# Side-chain swaps in an antibody against a DUF721 protein

The starting design is an antibody Fv that sits against a mostly helical surface of a DUF721 domain-containing protein from the Patescibacteria group.

Target sequence: MTFSKIDDLVKNRMRERGYSRQIDAITVIKTTEVFFKSKFPSFYHKINPISFKNGVLRIASLSAPIASELKLHEKEIIKCINIKLEKEVIQKLNFIL

Starting design: VH: QVHLQQSGAELLRPGTSVKMSCKASGYTFTGYAIGWTKQRPGHGLEWIGDINAKTGKTNYNEKFKGKATLTADKSSSTAYMQFSSLTSEDSAIYYCARLIIYGGKSYVTFYWGQGTSVTVSS VL: DIILTQDELSNPVTSGESVSISCRSSKSFVSGNIANEINWFLQRPGQSPQLLIYLANLRHSGVSDRFSGSGSGTDFTLEISRVKAEDVGVYYCQQSLQQPFTFGGGTKLEIK

Computed backbone of the complex, before any changes:
């Protein structure tokens, strides 16, 4: 099953249950994982979104230099993921380790 | 599913005006913007402007300021574009599209209406 | 205004082949710009445009993985692998970096 098929299934389930007004943490995490793989293919496995709460996406990093570099581009990364989510959901990134 | 249904074809005389509609369904209308794009036969695509469906705030391509007027009606989930003082250069297909609102700005057109054909003839 | 230039394909494409479509920007998308705000649309004959790729390399929901986007700076590319009859139409790139948002002139894909 392709990513686009999985995304469609998630949207259909949310619509069926009236969840279309709200995007849950699992969807944010999975969308972020796909975004990282697409934009950062050489190091995406070193950065793992682990939780989303109150507009804050927490990301575990195996590399301090990578986390520092990504933090410099925080606004742009948030914009890209929110566009992919088709809704302004993420407000801040918090890199851990 | 996100759907944008546009009003039917228009045949108009020069110097008149036209108002076309774009009815949205399958999503929360006030959560997004509606953008408008012109396509003349055999020509490329030209962005006209957009309107925030919640606030009514508009952005216009300078080329279309004074020519195009964008409005939105929250109660009917419908966006409108009015063109004034029509000329033969206004003969085109006009598309509406849903735009993502981010930080109060619009960026990407994910979904397009089917287009409204406007023909201006003497 | 940002001008986007698309080249014509020199020959009709054989079904099953791969094709690359280029888009060159008059303004550089800054080095390190993650968004690379170039979007790709397909307009099939008689239809409205449909989004294929956004932000240079992200596929829209439902778009086949035969389509991929790449590029940075001023040069962007849409790749179509295993071209099918349903891929016939005009491909447009669009920049959404700054207003007015502008489109390339389009690249027509034909199959022989």
């Amino acid at each position: 099953m392709t990513f686009s098929k999985i995304d469609d299934l998630v949207k259909n389930r949310m619509r069926e249950r009236g969840y279309s007004r709200q995007i849950d943490a699992i969807t944010v995490i999975k969308t972020t994982e796909v975004f990282f793989k697409s934009k950062f293919p050489s190091f995406y496995h070193k950065i793992n979104p682990i939780s989303f709460k109150n507009g804050v996406l927490r990301i575990a990093s195996l590399s301090a230099p990578i986390a520092s570099e990504l933090k410099l581009h925080e606004k742009e990364i948030i914009k890209c993921i929110n566009i992919k989510l088709e809704k302004e959901v993420i407000q801040k990134l918090n890199f851990i380790l | 599913q996100v759907h944008l249904q546009q009003s039917g074809a228009e045949l108009l005389r020069p110097g008149t005006s036209v108002k076309m509609s774009c009815k949205a369904s399958g999503y929360t209308f006030t959560g997004y913007a509606i953008g408008w794009t012109k396509q003349r036969p055999g020509h490329g695509l030209e962005w006209i402007g957009d309107i925030n469906a919640k606030t009514g705030k508009t952005n216009y391509n300078e080329k279309f300021k004074g020519k195009a007027t964008l409005t939105a009606d929250k109660s009917s989930s419908t966006a409108y574009m009015q063109f004034s003082s029509l000329t033969s250069e206004d003969s085109a297909i006009y598309y509406c599209a849903r735009l993502i609102i981010y930080g109060g700005k619009s960026y990407v057109t994910f979904y397009w209406g089917q287009g409204t054909s406007v023909t201006v003839s003497s | 205004d940002i001008i986007l230039t698309q080249d014509e394909l020199s020959n009709p494409v054989t079904s099953g082949e791969s094709v690359s479509i280029s888009c060159r920007s008059s303004k550089s998308f800054v080095s390190g710009n993650i968004a690379n705000e170039i979007n790709w649309f397909l307009q099939r004959p008689g239809q409205s445009p449909q989004l294929l790729i956004y932000l240079a390399n992200l596929r829209h929901s439902g778009v086949s993985d035969r389509f991929s986007g790449s590029g940075s700076g001023t040069d962007f590319t849409l790749e179509i692998s295993r071209v099918k009859a349903e891929d016939v139409g005009v491909y447009y790139c669009q920049q959404s970096l700054q207003q007015p948002f502008t489109f390339g002139g389009g690249t027509k894909l034909e199959i022989k």

All structures and binding effects here are inferred by computation, not observed in experiments. Numbering runs sequentially along each chain, and antibody residues are marked VH or VL.

VL I34 nestles among target K39, F40, H73, E76 and I77, while the backbones of VL I34 and VL A35 hydrogen-bond to target E76. VL E37 forms a salt bridge with target K79, and CDR-L2 lies across target F35, S38, K39, C80 and I83. CDR-H3 covers the helix around target K79 and I83 and reaches the following loop, where VH R98 pairs with target E86.

## VL G32F/Y54F

Problem: What happens with phenylalanine at both VL G32 and VL Y54?

Solution: Predicted binding is reduced, and the starting design stays. VL G32 only grazes target H73 and E76. Its replacement rests against H73, but VL I34 and VL A35 lose their backbone hydrogen bonds to E76. VL F54 keeps the tyrosine's contacts with target I83 and K84. Added bulk may disturb CDR-L1, though this variant cannot separate the swaps.

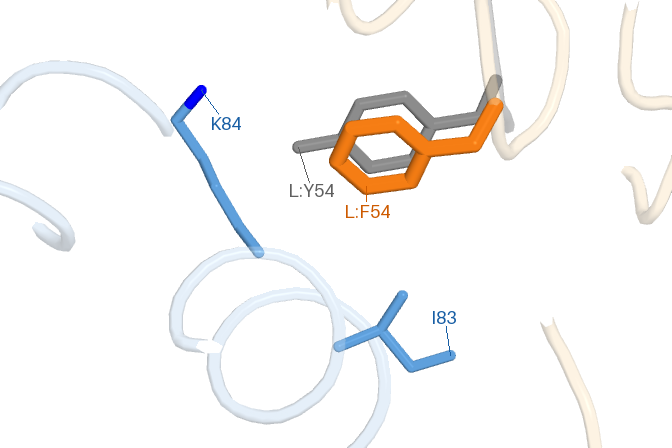
VL Y54F beside target I83 and K84, with the old side chain gray, the new one orange and target residues blue. The close-ups each come from a single predicted structure, whose polar contacts are dashed; a bond that most other predictions lack is treated as absent in the text.

## VH Y32L/Y102F

Problem: How does the design fare with leucine for VH Y32 and phenylalanine for VH Y102?

Solution: Predicted binding is greatly reduced, so neither swap is kept. VH Y32, in CDR-H1, hydrogen-bonds to the backbone of target E86. VH Y102, in CDR-H3, bonds to the backbone of target K79 and lies against I78, K79, N82 and E88. Both swaps remove a hydroxyl, but the variant cannot be placed reliably on the target, leaving the cause uncertain.

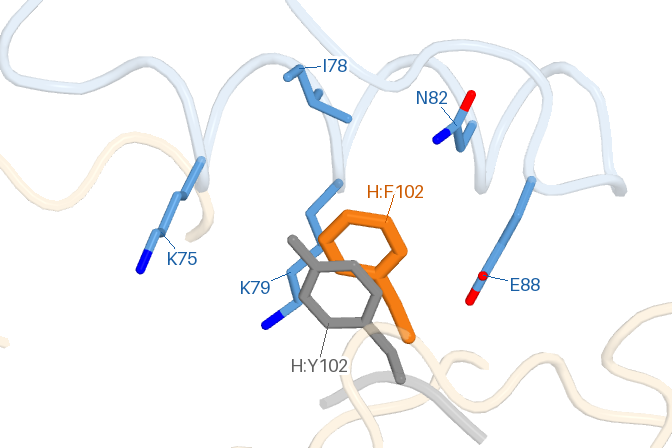
VH Y102F with target K75, I78, K79, N82 and E88.

## VL L55F

Problem: What does an aromatic ring do in place of VL L55, in CDR-L2?

Solution: It reduces predicted binding, and leucine stays. Both residues touch target C80 and I83 and make a backbone hydrogen bond to K39. Phenylalanine also reaches target K79, while VL I34 gains contact with target F35 and VL R59 a backbone bond to target K84. These added contacts do not explain the decline.

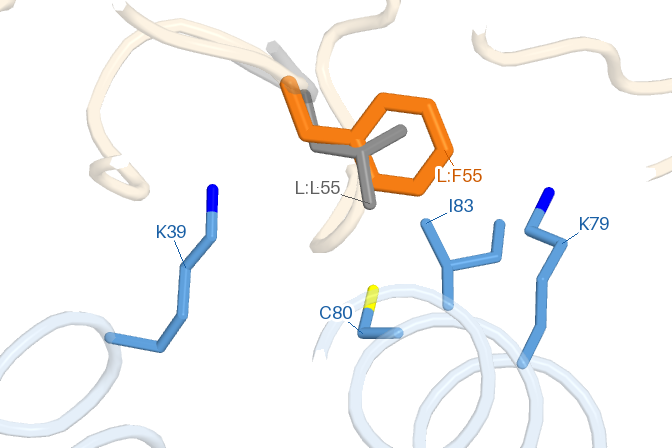
VL L55F with target K39, K79, C80 and I83.

## VH I100N / VL L58I

Problem: What follows from asparagine at VH I100 together with isoleucine at VL L58?

Solution: Predicted binding is sharply reduced, and the pair is dropped. VH I100 in CDR-H3 rests on target I83 and E86, and VL L58 in CDR-L2 on target F35 and K39. No dependable model of the new complex emerges. A polar amide may suit target I83 poorly, or isoleucine's different branching may fit badly beside F35.

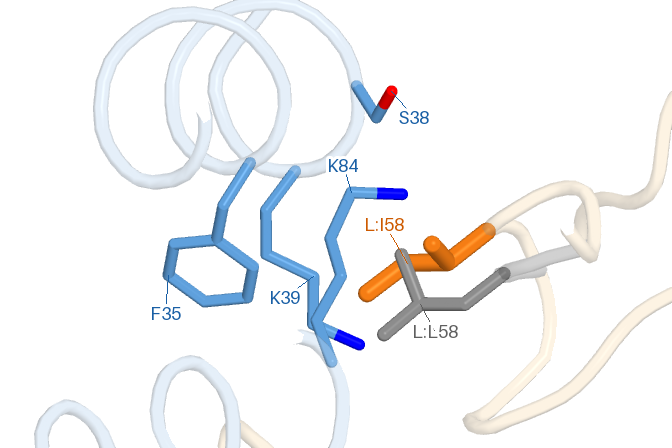
VL L58I with target F35, S38, K39 and K84.

## VH I100V/Y107T

Problem: What if CDR-H3 takes valine at VH I100 and threonine at VH Y107?

Solution: Predicted binding is greatly improved, making this the best design so far. VH V100 keeps the contacts with target I83 and E86. Where VH Y107 leans on target K79, the threonine meets I83, and VH Y32 now also presses against target E86. Smaller side chains may let the loop settle around hydrophobic I83, but the credit belongs to the pair.

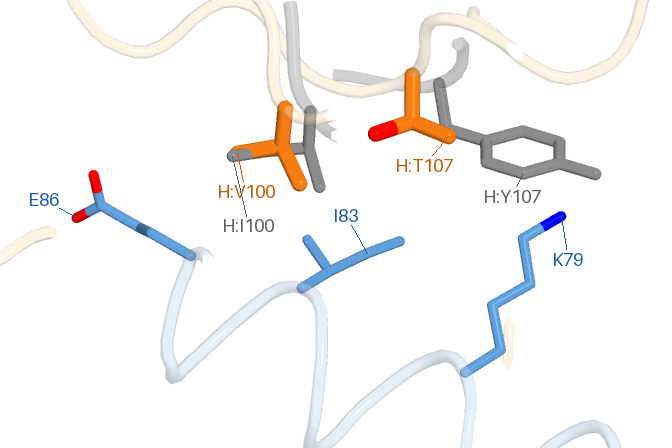
VH I100V/Y107T with target K79, I83 and E86.

## VH F110N

Problem: How does asparagine compare with VH F110, in CDR-H3?

Solution: Predicted binding is improved, and the swap joins VH I100V/Y107T in the best design so far. The ring's packing against target I83 and E86 gives way to a hydrogen bond with E86. VH Y32 shifts its bond from that glutamate's backbone to its side chain, VH Y111 loses its bond to it, and VH Y102 gains contact with target I83. An amide that donates hydrogen bonds plausibly suits the carboxylate better than a nonpolar ring does.

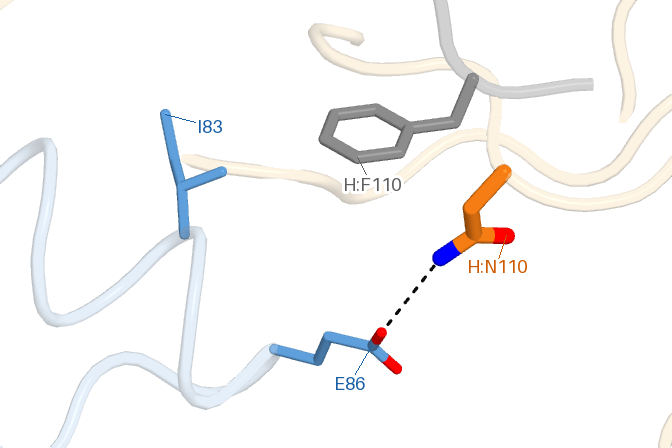
VH F110N with target I83 and E86.

## VH Y32F

Problem: What is the effect of removing the hydroxyl from VH Y32?

Solution: Predicted binding is essentially unchanged, and tyrosine stays. Phenylalanine still lies against target E86 but cannot hydrogen-bond to it, and VL I34 loses its backbone bond to target E76. The hydroxyl seems dispensable, perhaps because VH R98 and VH N110 already give target E86 polar partners.

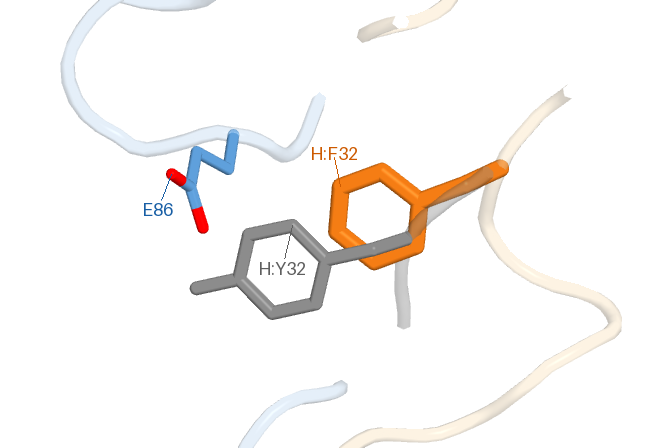
VH Y32F with target E86.

## VL N33S

Problem: What does serine do in place of VL N33, in CDR-L1?

Solution: It leaves predicted binding about the same and is not adopted. The asparagine has no lasting target contact, whereas serine hydrogen-bonds to target E76. Meanwhile VL I34 and VL A35 lose their backbone bonds to that glutamate, and VL I34 leaves target H73. The gain and losses may cancel.

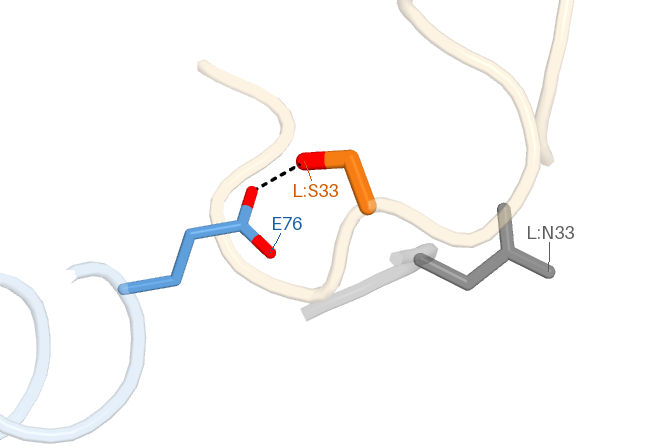
VL N33S with target E76.

## VL G32L/L58Q

Problem: How do leucine at VL G32 and glutamine at VL L58 perform together?

Solution: Predicted binding is reduced, so both are set aside. VL L32 rests on target H73, which glycine only brushes. VL Q58 keeps contact with target F35 and trades packing on K39 for hydrogen bonds to S38 and K84. VL Y54 also bonds to target K84. As in the variant containing VL G32F, the CDR-L1 backbone bonds to target E76 disappear. This casts suspicion on replacing the glycine, without clearing the glutamine.

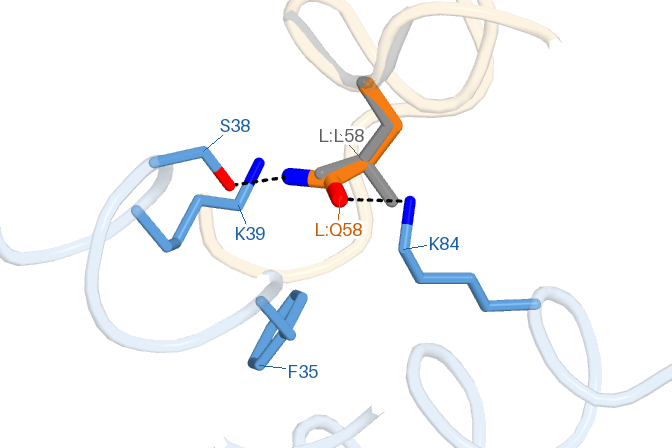
VL L58Q with target F35, S38, K39 and K84.

## VH S106A

Problem: What happens when VH S106, in CDR-H3, becomes alanine?

Solution: Predicted binding holds about level, and serine stays. Neither residue touches the target consistently, so the hydroxyl probably contributes little to the interface.

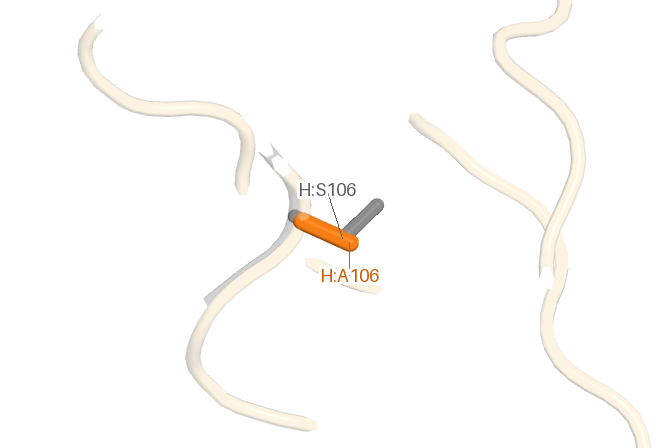
VH S106A, with no target residue close enough to draw.

## VH F29W

Problem: How does the design respond to tryptophan at VH F29, in CDR-H1?

Solution: With predicted binding practically unchanged, the swap is left out. Neither ring makes a stable target contact, and the extra bulk appears to be tolerated.

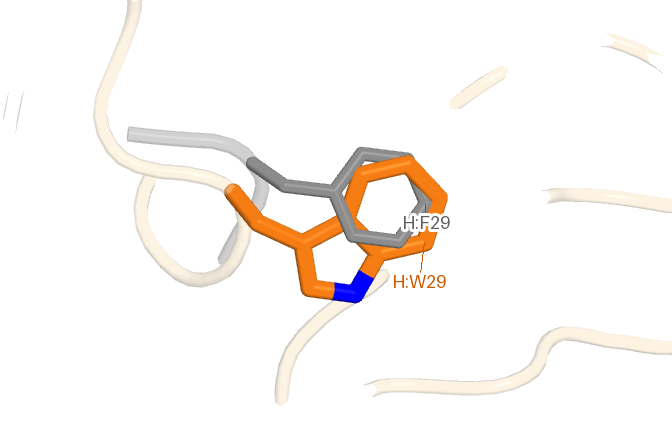
VH F29W, with no target residue near enough to show.

## VL Y54F

Problem: What does phenylalanine at framework residue VL Y54 do on its own?

Solution: Predicted binding is about the same, and tyrosine remains. Either ring lies on target I83 and K84. VL R59 gains a backbone bond to target K84, while VL A35 stops packing against target E76. This points toward VL G32F as the liability in VL G32F/Y54F, although the VH background now differs.

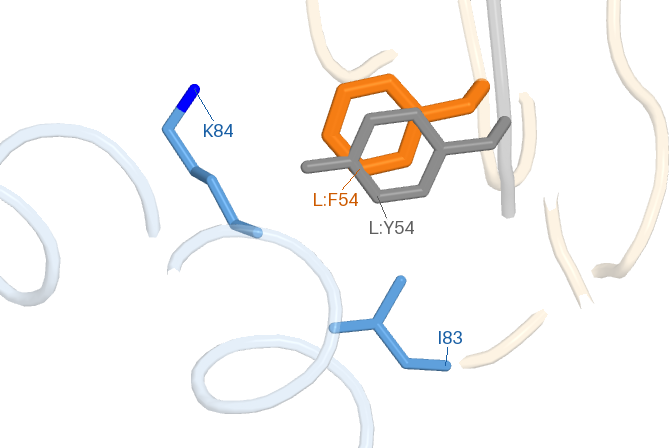
VL Y54F with target I83 and K84.

## VL Y54W

Problem: What about tryptophan at VL Y54?

Solution: Predicted binding is greatly reduced, and the swap is discarded. Tryptophan keeps the contacts with target I83 and K84 and extends to E86. VL R59 gains a backbone bond to target K84, and VL I34 loses its own to target E76. Both shifts also occur in neutral variants, so a likelier cause is the larger ring crowding the area around target E86.

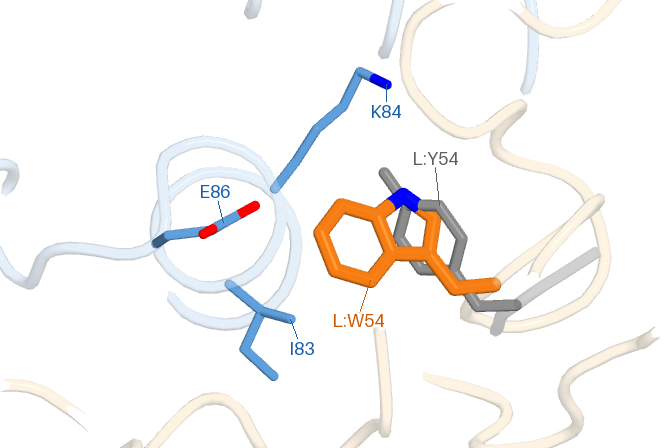
VL Y54W with target I83, K84 and E86.

## VL S31Y/A35M

Problem: What if CDR-L1 carries tyrosine at VL S31 and methionine at VL A35?

Solution: The pair strongly reduces predicted binding and is not kept. VL S31 hydrogen-bonds to target E76, which tyrosine hardly reaches. VL M35 retains alanine's backbone bond and packing with target E76, and adds K79 and C80. The loop may lack room for so much bulk against the helix, though either swap could be responsible.

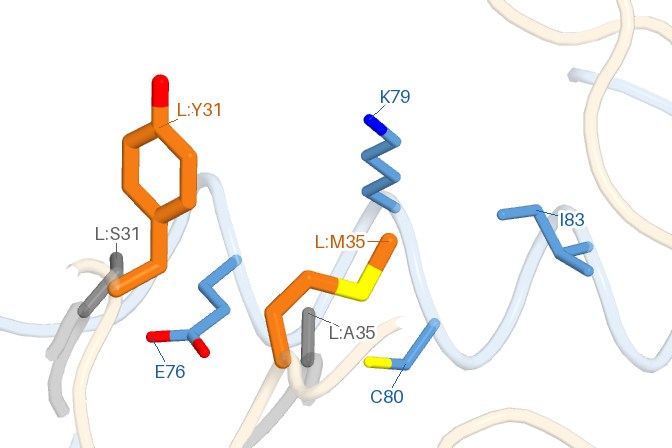
VL S31Y/A35M with target E76, K79, C80 and I83.

## VH I101V

Problem: What comes of shortening VH I101, in CDR-H3, to valine?

Solution: Predicted binding is effectively unchanged, so isoleucine stays. Both side chains merely skim target E88, which suggests that the missing carbon does little at the interface.

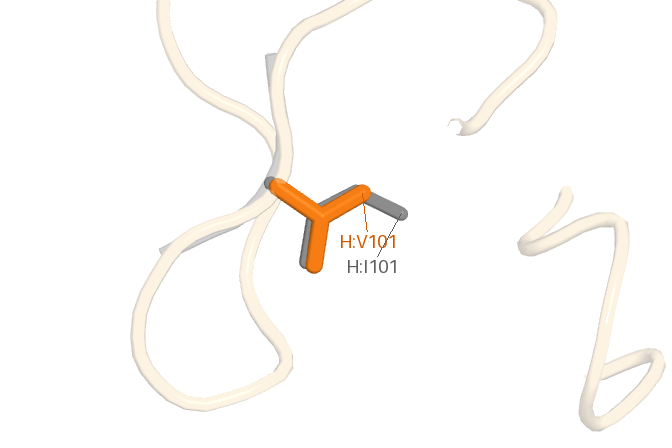
VH I101V, with no target residue close enough to draw.

## VL S31E

Problem: How does glutamate behave in place of VL S31?

Solution: Predicted binding stays roughly level, and serine is retained. The hydrogen bond to target E76 gives way to a glancing contact, with no evident penalty for the like charges. Losing that bond is therefore unlikely by itself to explain VL S31Y/A35M.

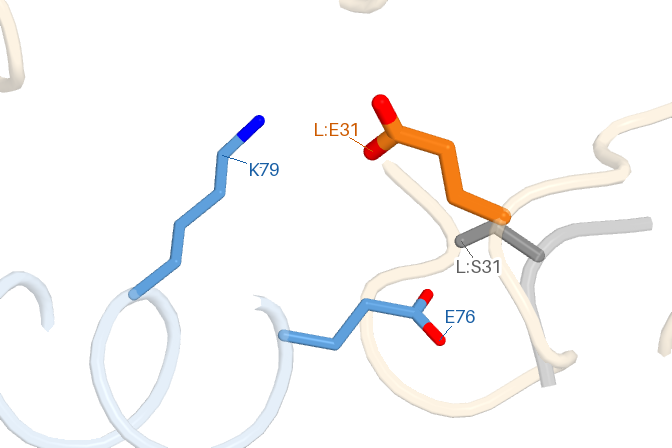
VL S31E with target E76 and K79.

## VL N33S/A56V

Problem: What results from serine at VL N33 plus valine at VL A56, in CDR-L2?

Solution: Predicted binding is about unchanged, and neither swap is carried forward. VL S33 again gains a hydrogen bond to target E76, as VL I34 and VL A35 lose their backbone bonds to it and VL I34 slips off target H73. Neither VL A56 nor VL V56 steadily engages the target, so the variant resembles VL N33S alone.

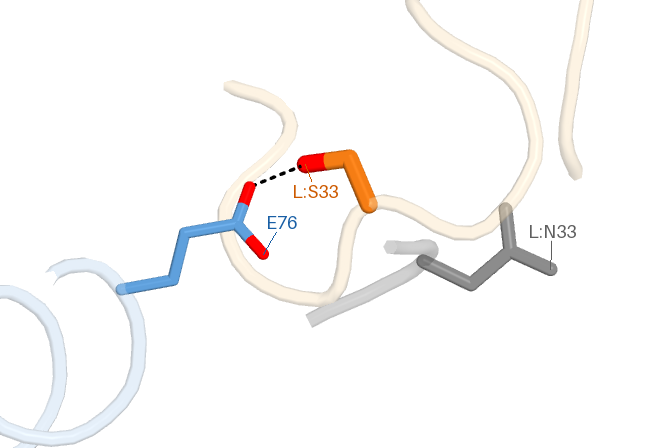
VL N33S with target E76.

## The final design: VH I100V/Y107T/F110N

The best design overall carries these CDR-H3 swaps and the original VL. Its predicted binding is greatly improved over the start, and its interface is modelled with confidence.

Final design: VH: QVHLQQSGAELLRPGTSVKMSCKASGYTFTGYAIGWTKQRPGHGLEWIGDINAKTGKTNYNEKFKGKATLTADKSSSTAYMQFSSLTSEDSAIYYCARLVIYGGKSTVTNYWGQGTSVTVSS VL: DIILTQDELSNPVTSGESVSISCRSSKSFVSGNIANEINWFLQRPGQSPQLLIYLANLRHSGVSDRFSGSGSGTDFTLEISRVKAEDVGVYYCQQSLQQPFTFGGGTKLEIK

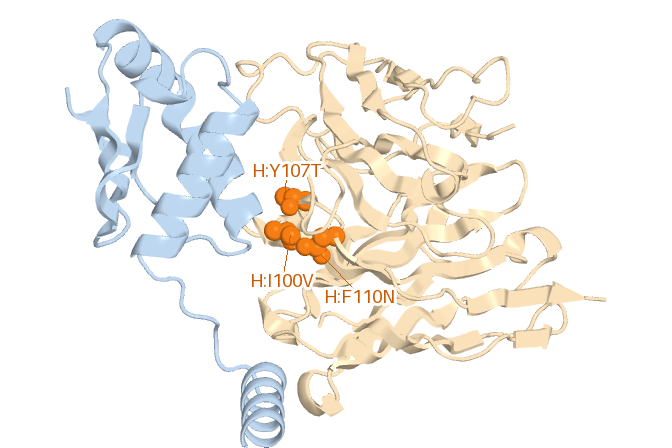
The whole final complex, with the target pale blue, the binder pale orange and the side chains that differ from the start as orange spheres.

## What this target wants from a binder

Around target I83, the predictions favor compact side chains at VH 100 and VH 107, with valine and threonine tested as a pair. VH Y102, VL L55 and VL Y54 complete that packing, and phenylalanine serves about as well at VL 54. At target E86 they favor polar partners: asparagine at VH 110, alongside the salt bridge from VH R98. Either tyrosine or phenylalanine suits VH 32.

Near target E76, the favored design keeps small residues at VL 32 and VL 35, with hydrophobic VL I34 between them. It also retains the salt bridge from VL E37 to target K79, hydrogen bonds from VL N57 to target S38 and K39, and VL L58 against target F35.

The predictions argue against tryptophan at VL 54 and phenylalanine at VL 55. They also disfavor VL S31Y/A35M, VH Y32L/Y102F, VH I100N / VL L58I and the pairs that enlarge VL G32, although individual blame there is uncertain. On this surface, fit and matching polarity appear to matter more than touching additional residues.